Scientist: The target is nucleoside-triphosphatase THEP1 from Rhodobacterales.

Target sequence: MLGYVVSEGRGEGDRLIHAVAMQLRAAGLPLAGAVQTNEDRDPTRKCDMDLHILSGNDTVRISQDLGRLSRGCRLDPAGLERAVGIVAAALANRPALLIVNKFGKQEIDGRGFRPLIGEALAEGIPVLTAVNQGNVDAFLEFAADMAEQLPPDADAIMVWCRAHRQAA

Starting minibinder: MSLKELRKKRKIVLRLTKELVKKFNGKPFYDKKAQKKFERELRRELRKNLEVESVLIKFHPNKVVVFVEFEEGGSVIVGVKN

A model of the two together, with the target as the first chain:
């Protein structure tokens, strides 16, 4: 089962998924996946995107500095690929849940975590993710038959995760 | 691949899977020989109708899950109840 929350794309989805992941980890559930962290952000820097790896203590930088003249934040594809590799290795240990902070542009384009999400669902490992409103149609074309929309409420998501977790 | 094309391919994957579940009358859910025959036949039907890079087929107690990656890019996952 693939549980997803719909977000407006202002970082609320990332924060919600991060909070749920931390609570589940504190409760002792063996997790695979990655969540975006903002705890060490320097407000004077344009873009720092980091993924916290849930199966351990690793953090993987997935952004790159676009320089002084750039107005945007740019994904570092090598960083994202490294994070995907770490999560793939952890998935082989059959975790209770796979958590992916969002199903975004990379996943819409067929890359990023999309193959791992498909593999986890096929193996019966439940998946939790977030989807920005503008990406919901494309997300459903991937997995409509297995997807369940969740309210944007940490307590409700925790109930869902505990109900669907796979025994380790 | 466009969303329209992905939607069409997902419908084909779903239809072919449902047809085989019906044809095999649920036998692959409890008979390993029937399960292997189902998987071979589904892979053949998928390759006959679609340009498939990979297929993952997994049986669970009351459904079969099929994850397909296409040569042109994109992927779909479907679940079909017994």
């Amino acid at each position: 089962m693939l549980g997803y929350v719909v977000s407006e794309g202002r970082g609320e989805g990332d924060r919600l998924i991060h909070a749920v992941a931390m609570q589940l980890r504190a409760a002792g559930l063996p997790l695979a996946g990655a969540v975006q962290t903002n705890e060490d952000r320097d407000p004077t820097r344009k873009c720092d995107m980091d993924l916290h790896i849930l199966s351990g203590n690793d953090t993987v930088r997935i952004s790159q500095d676009l320089g002084r003249l750039s107005r945007g934040c740019r994904l570092d594809p090598a960083g994202l690929e490294r994070a995907v590799g770490i999560v793939a290795a952890a998935l082989a240990n059959r975790p209770a849940l796979l958590i992916v902070n969002k199903f975004g542009k990379q996943e819409i384009d067929g890359r990023g975590f999309r193959p791992l999400i498909g593999e986890a669902l096929a193996e019966g490992i439940p998946v939790l993710t977030a989807v920005n409103q503008g990406n919901v149609d494309a997300f459903l074309e991937f997995a409509a038959d297995m997807a369940e929309q969740l309210p944007p409420d940490a307590d409700a998501i925790m109930v869902w995760c505990r109900a669907h977790r796979q025994a380790a | 691949m466009s969303l329209k094309e992905l939607r069409k391919k997902r419908k084909i994957v779903l239809r072919l899977t449902k047809e085989l579940v019906k044809k095999f009358n649920g036998k692959p859910f409890y008979d390993k020989k029937a399960q292997k025959k189902f998987e071979r036949e589904l892979r053949r039907e998928l390759r006959k109708n679609l340009e498939v890079e990979s297929v993952l087929i997994k049986f669970h107690p009351n459904k079969v899950v099929v994850f397909v990656e296409f040569e042109e890019g994109g992927s779909v996952i479907v679940g079909v109840k017994n």

Colleague: None of these binders has been made or tested; structures and binding effects alike are predictions.

Scientist: With the starting binder as our template, how does the replacement I77->L affect binding?

Colleague: Predicted binding is greatly impaired. On the binder's third strand, I77 sits among target G118, L121, A122, F142, A143 and M146, with a backbone hydrogen bond to F142. The leucine candidate has no reliable placement. Leucine is the same size but branches farther from the backbone, so shape probably matters.

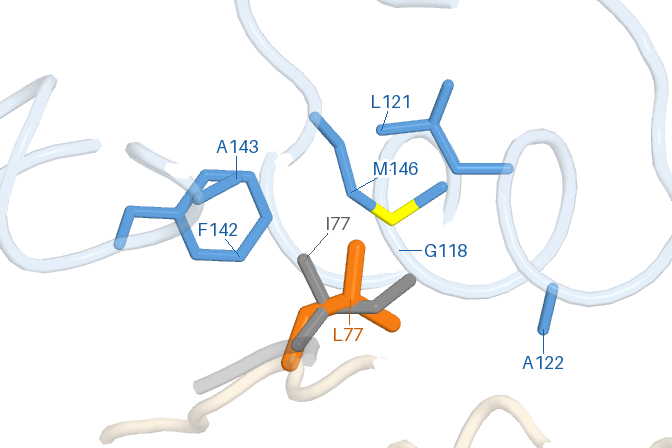
I77->L beside target L121, F142 and M146, with the old side chain gray, the new one orange and target residues blue. Each close-up shows one of several predicted models, with close polar atoms joined by dashes; the text goes by what most predictions agree on, which may be fewer bonds.

Scientist: True or false: V65->Y binds about as well as the template.

Colleague: False; it is predicted to bind far worse. Binder V65, on the second strand, rests against target A122 and M146. Tyrosine may be too bulky for that nonpolar spot, though the candidate's position is too uncertain to tell.

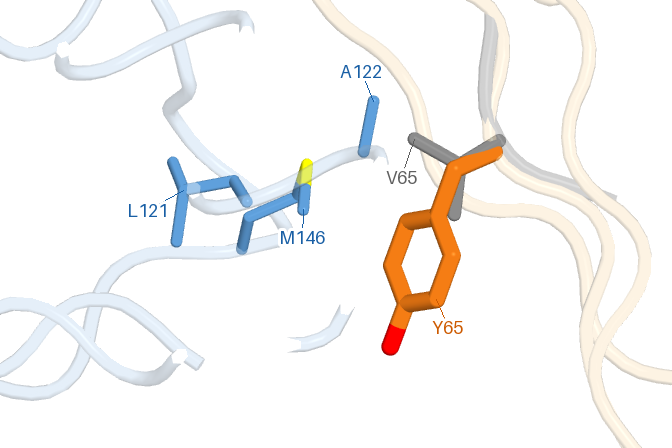
V65->Y beside target L121, A122 and M146.

Scientist: Would you keep R10->H + V76->R or drop it?

Colleague: Drop it; modelled binding suffers badly. R10, on the binder's first helix, forms salt bridges with target E141 and D145, while third-strand V76 only grazes target E141 and F142. No dependable complex emerges. Shorter, mostly neutral histidine probably cannot sustain those bridges, but either replacement could be responsible.

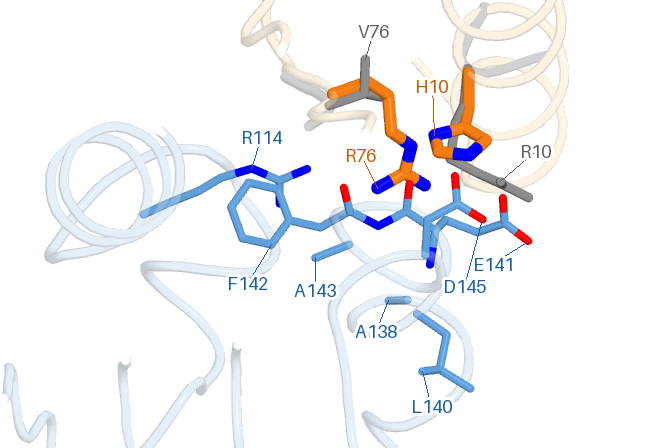
R10->H + V76->R overlaid on the template's pose, near target E141, F142 and D145.

Scientist: Characterise the outcome of V65->Y + I77->Y.

Colleague: Much weaker predicted binding. Both original side chains touch target A122 and M146, so two large rings would plausibly crowd the same patch. The candidate cannot be placed with confidence.

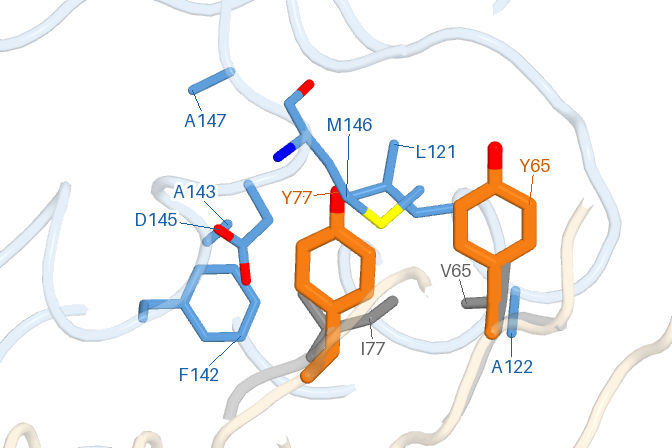
V65->Y + I77->Y overlaid on the template's pose, near target A122, F142 and M146.

Scientist: R10->M and the template bind about equally. True or false?

Colleague: False; the candidate is expected to bind worse. Methionine is long and flexible but lacks the charge that pairs with target E141 and D145. That is the likely cost, although its own contacts are unresolved.

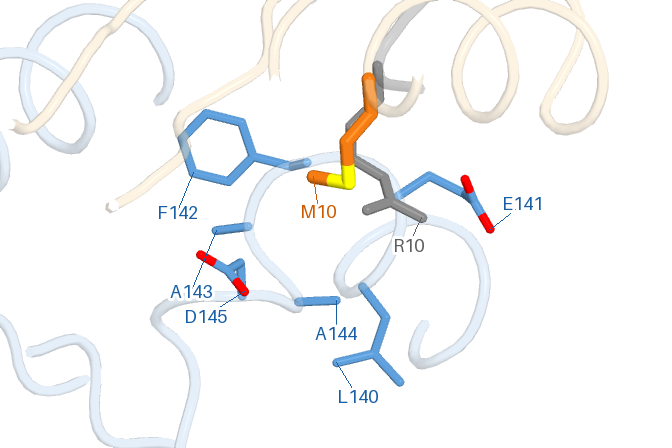
R10->M beside target E141, F142 and D145.

Scientist: Keep or drop N62->G + E71->K?

Colleague: Either way; predicted binding hardly shifts, so the template stays. Both are binder loop positions with no lasting target contact before or after, which may explain their tolerance. Binder H60 gains contact with target E123, without evident benefit.

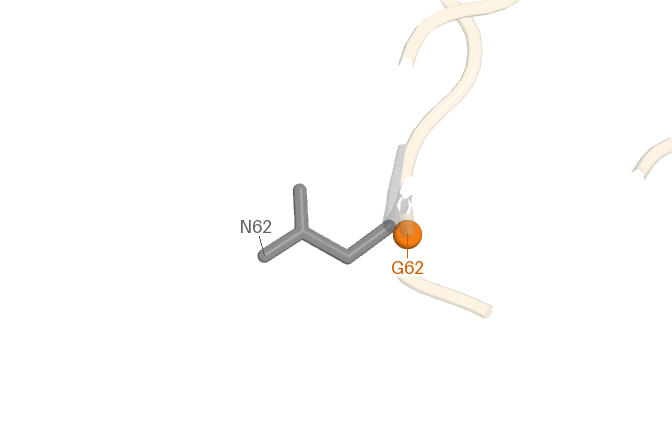
N62->G, with no target residue near enough to draw.

Scientist: What is the outcome of S75->E + I77->W?

Colleague: Computed binding drops sharply. Binder S75, on the third strand, hydrogen-bonds to target R114. Glutamate could in principle pair with that arginine, but no trustworthy arrangement appears. Tryptophan may overfill the space at binder position 77, though the two effects cannot be separated.

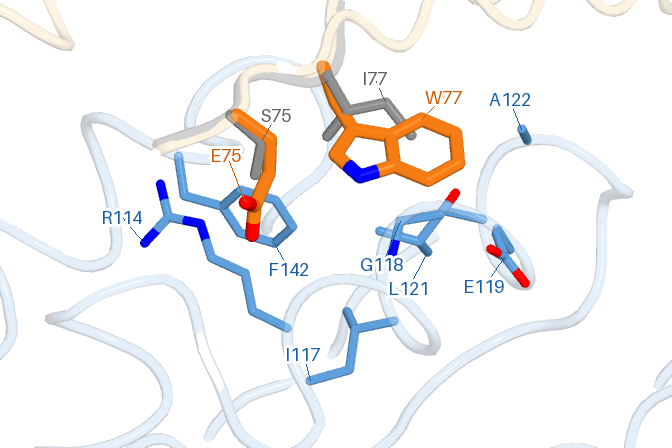
S75->E + I77->W overlaid on the template's pose, near target R114, L121 and F142.

Scientist: True or false: R7->G + I77->L roughly matches the template.

Colleague: False; predicted binding is far worse. Glycine removes the first-helix side chain that forms a salt bridge with target E141, and the candidate has no clear docking position. Leucine alone is already very damaging, so this says little about binder R7.

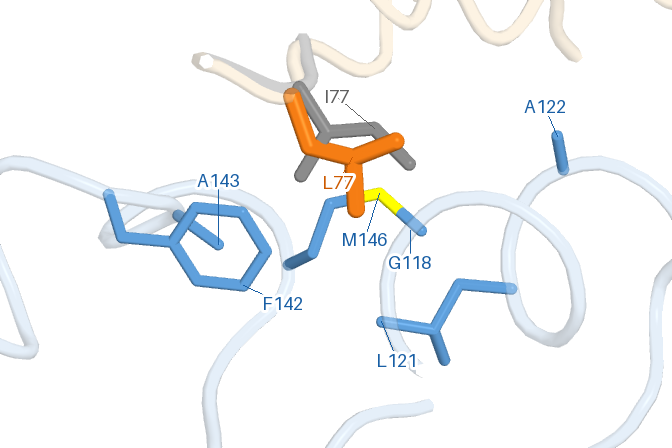
I77->L beside target G118, L121 and F142.

Scientist: Would you keep I77->V?

Colleague: Keep it; predicted binding improves greatly, making this the template. Valine retains the backbone hydrogen bond to target F142 and nestles against L121, F142 and A143, with less contact toward G118, A122 and M146. It has isoleucine's strand-friendly branching but one carbon fewer, so I infer that it fits a tight space more comfortably.

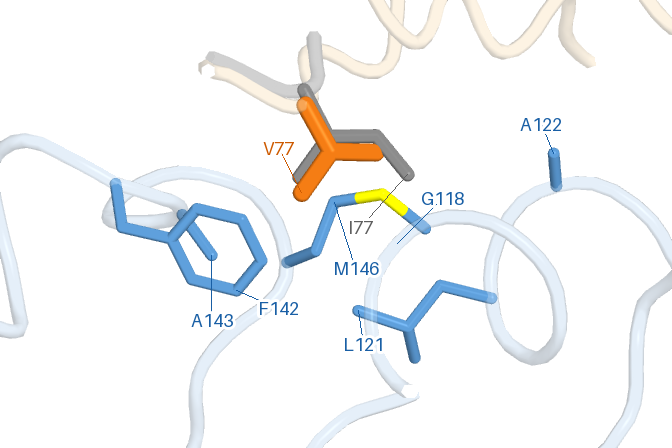
I77->V beside target L121, F142 and A143.

Scientist: Characterise the outcome of S75->G + V78->L.

Colleague: Improved binding in the prediction, and both replacements enter the template. Glycine gives up serine's hydrogen bonds to target R114, while third-strand position 78 only brushes target M146 either way. Elsewhere, binder R10 gains hydrogen bonds to the backbone of target E141 and F142, and binder F67 reaches F142, although binder L3 and R10 lose packing against E141. A small repositioning may help, but neither replacement can take sole credit.

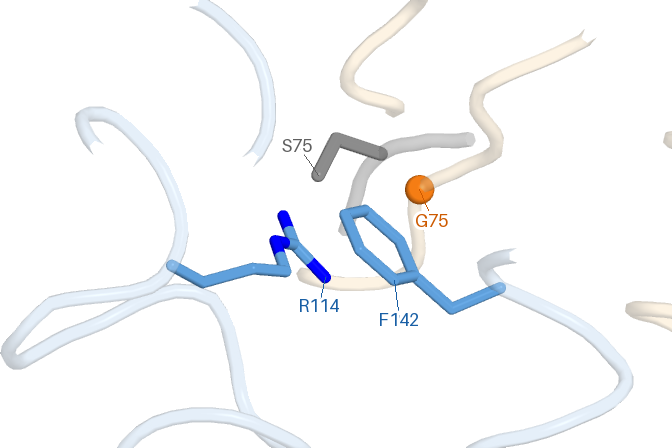
S75->G beside target R114 and F142.

Scientist: K58->I + V77->Y binds about as well as this template. True or false?

Colleague: False; modelled binding is far worse. Binder K58, on the first strand, touches target A122 and forms a salt bridge with E123, which isoleucine cannot make. Tyrosine again puts a ring into the apparently tight space near target F142. Either could explain why no convincing complex forms.

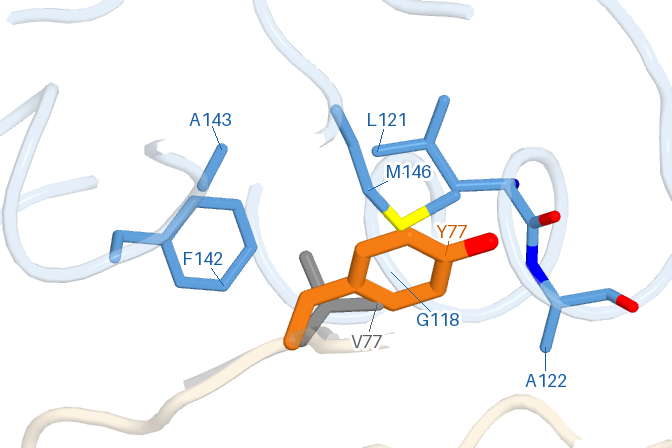
V77->Y overlaid on the template's pose, near target L121, F142 and M146.

Scientist: Keep or drop V76->I + V77->I?

Colleague: Drop it; expected binding suffers. Binder position 76 still just skims target E141 and F142. Binder I77 preserves the backbone hydrogen bond and adds contact with target G118. That extra contact may be crowding, consistent with the earlier valine comparison, though position 76 could contribute.

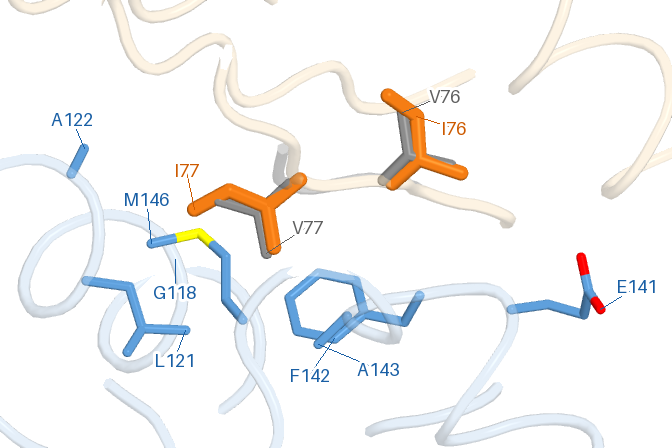
V76->I + V77->I beside target G118, E141 and F142.

Scientist: How does G74->Q affect binding?

Colleague: It impairs predicted binding. On the binder's third strand, G74 hydrogen-bonds through its backbone to target R114; glutamine instead bonds to the backbone of target I108 and D109. Some packing is gained on target E141 and E119, but binder R10 loses its bonds to the target backbone and binder F67 leaves target F142. The losses seem to outweigh the gains.

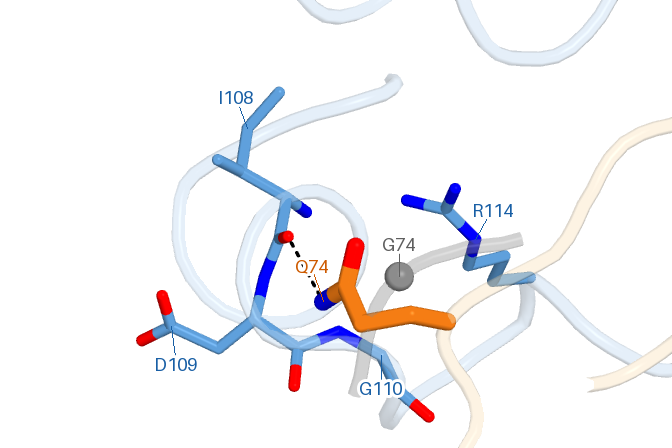
G74->Q beside target I108, D109 and R114.

Scientist: True or false: G74->Q + G75->S and the template bind about equally.

Colleague: False; this candidate is predicted to bind better and becomes the template. Binder Q74 hydrogen-bonds to target R114 and the I108 backbone, while binder S75 restores its bonds to R114. Binder R10 gains packing on target E141 and A143, although binder E69 and G73 release R114 and binder F67 leaves F142. Only serine distinguishes this from the previous candidate, so it helps alongside glutamine, perhaps by anchoring the strand.

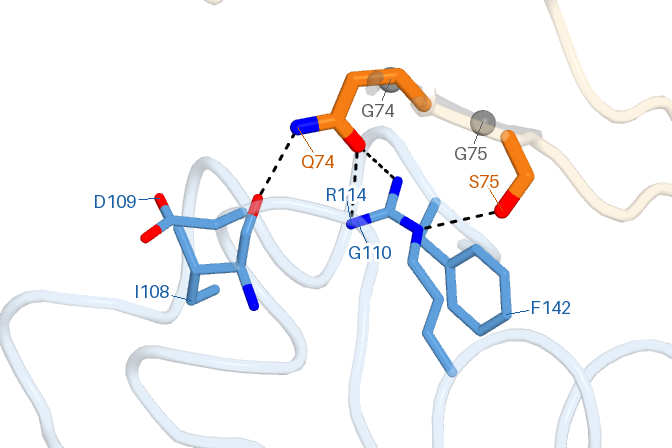
G74->Q + G75->S beside target I108, R114 and F142.

Scientist: Would you keep R7->I?

Colleague: Drop it; computed binding suffers severely. Isoleucine still lies against target E141, but the salt bridge is gone, and binder R10 loses its hold on target F142 and A143. Touching E141 appears to be no substitute for complementing its charge.

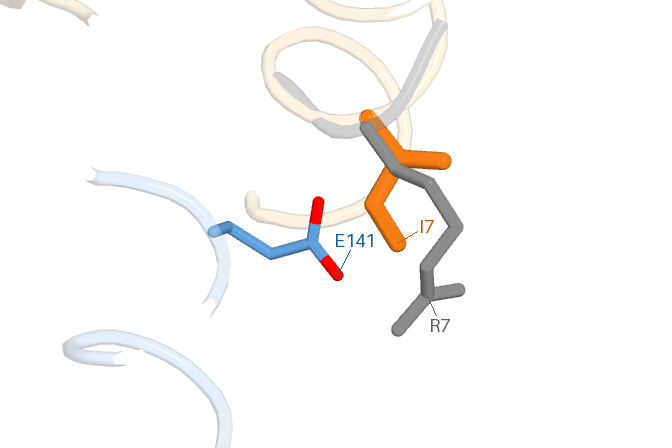
R7->I beside target E141.

Scientist: Characterise the outcome of Q74->G + S75->A.

Colleague: Weaker predicted binding, so the template stands. Both binder positions lose their hydrogen bonds, leaving alanine resting against target R114 and F142. Binder E69 regains a salt bridge with R114, but binder R10 loses its bridge to target D145. The new contacts apparently cannot make up for that polar network.

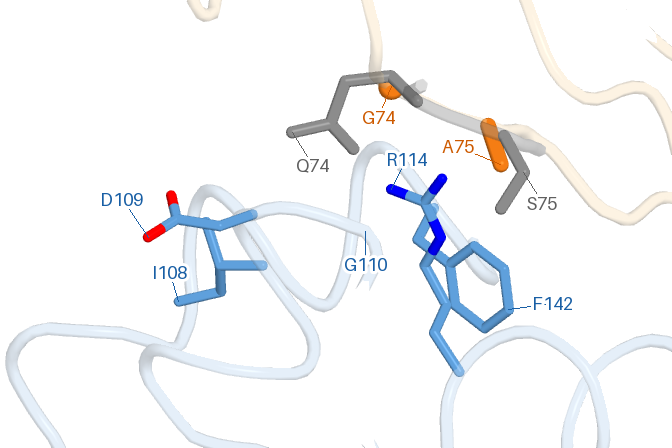
Q74->G + S75->A beside target I108, R114 and F142.

Scientist: Which candidate is best overall?

Colleague: The one carrying G74->Q + I77->V + V78->L relative to the start. It is predicted to bind far better than the starting binder, with a confidently modelled interface.

Its sequence: MSLKELRKKRKIVLRLTKELVKKFNGKPFYDKKAQKKFERELRRELRKNLEVESVLIKFHPNKVVVFVEFEEGQSVVLGVKN

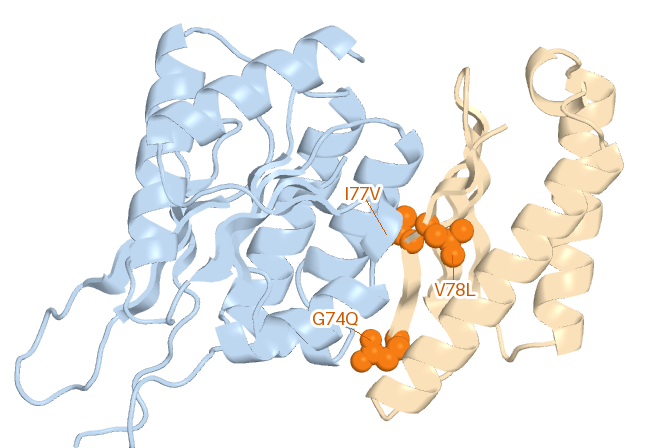
The final complex, with the target pale blue, the binder pale orange and side chains that differ from the start as orange spheres.

Scientist: What does this target want from a binder?

Colleague: The predictions favor a strand that hydrogen-bonds to the backbone of target F142, with a small, branched valine at binder position 77 against target G118, L121, F142 and A143. Binder L56, V65 and F67 extend the packing along the target helix bearing A122.

Around that patch, they favor arginines at binder positions 7 and 10, facing target E141 and D145, and binder Q74 together with S75 for hydrogen bonds to target I108 and R114. Binder K58 pairs with target E123, though its contribution, like that of binder L78, is never isolated.

On the binder, they disfavor leucine or aromatic rings at 77, tyrosine at 65, loss of either arginine's charge, and glutamine at 74 next to glycine at 75.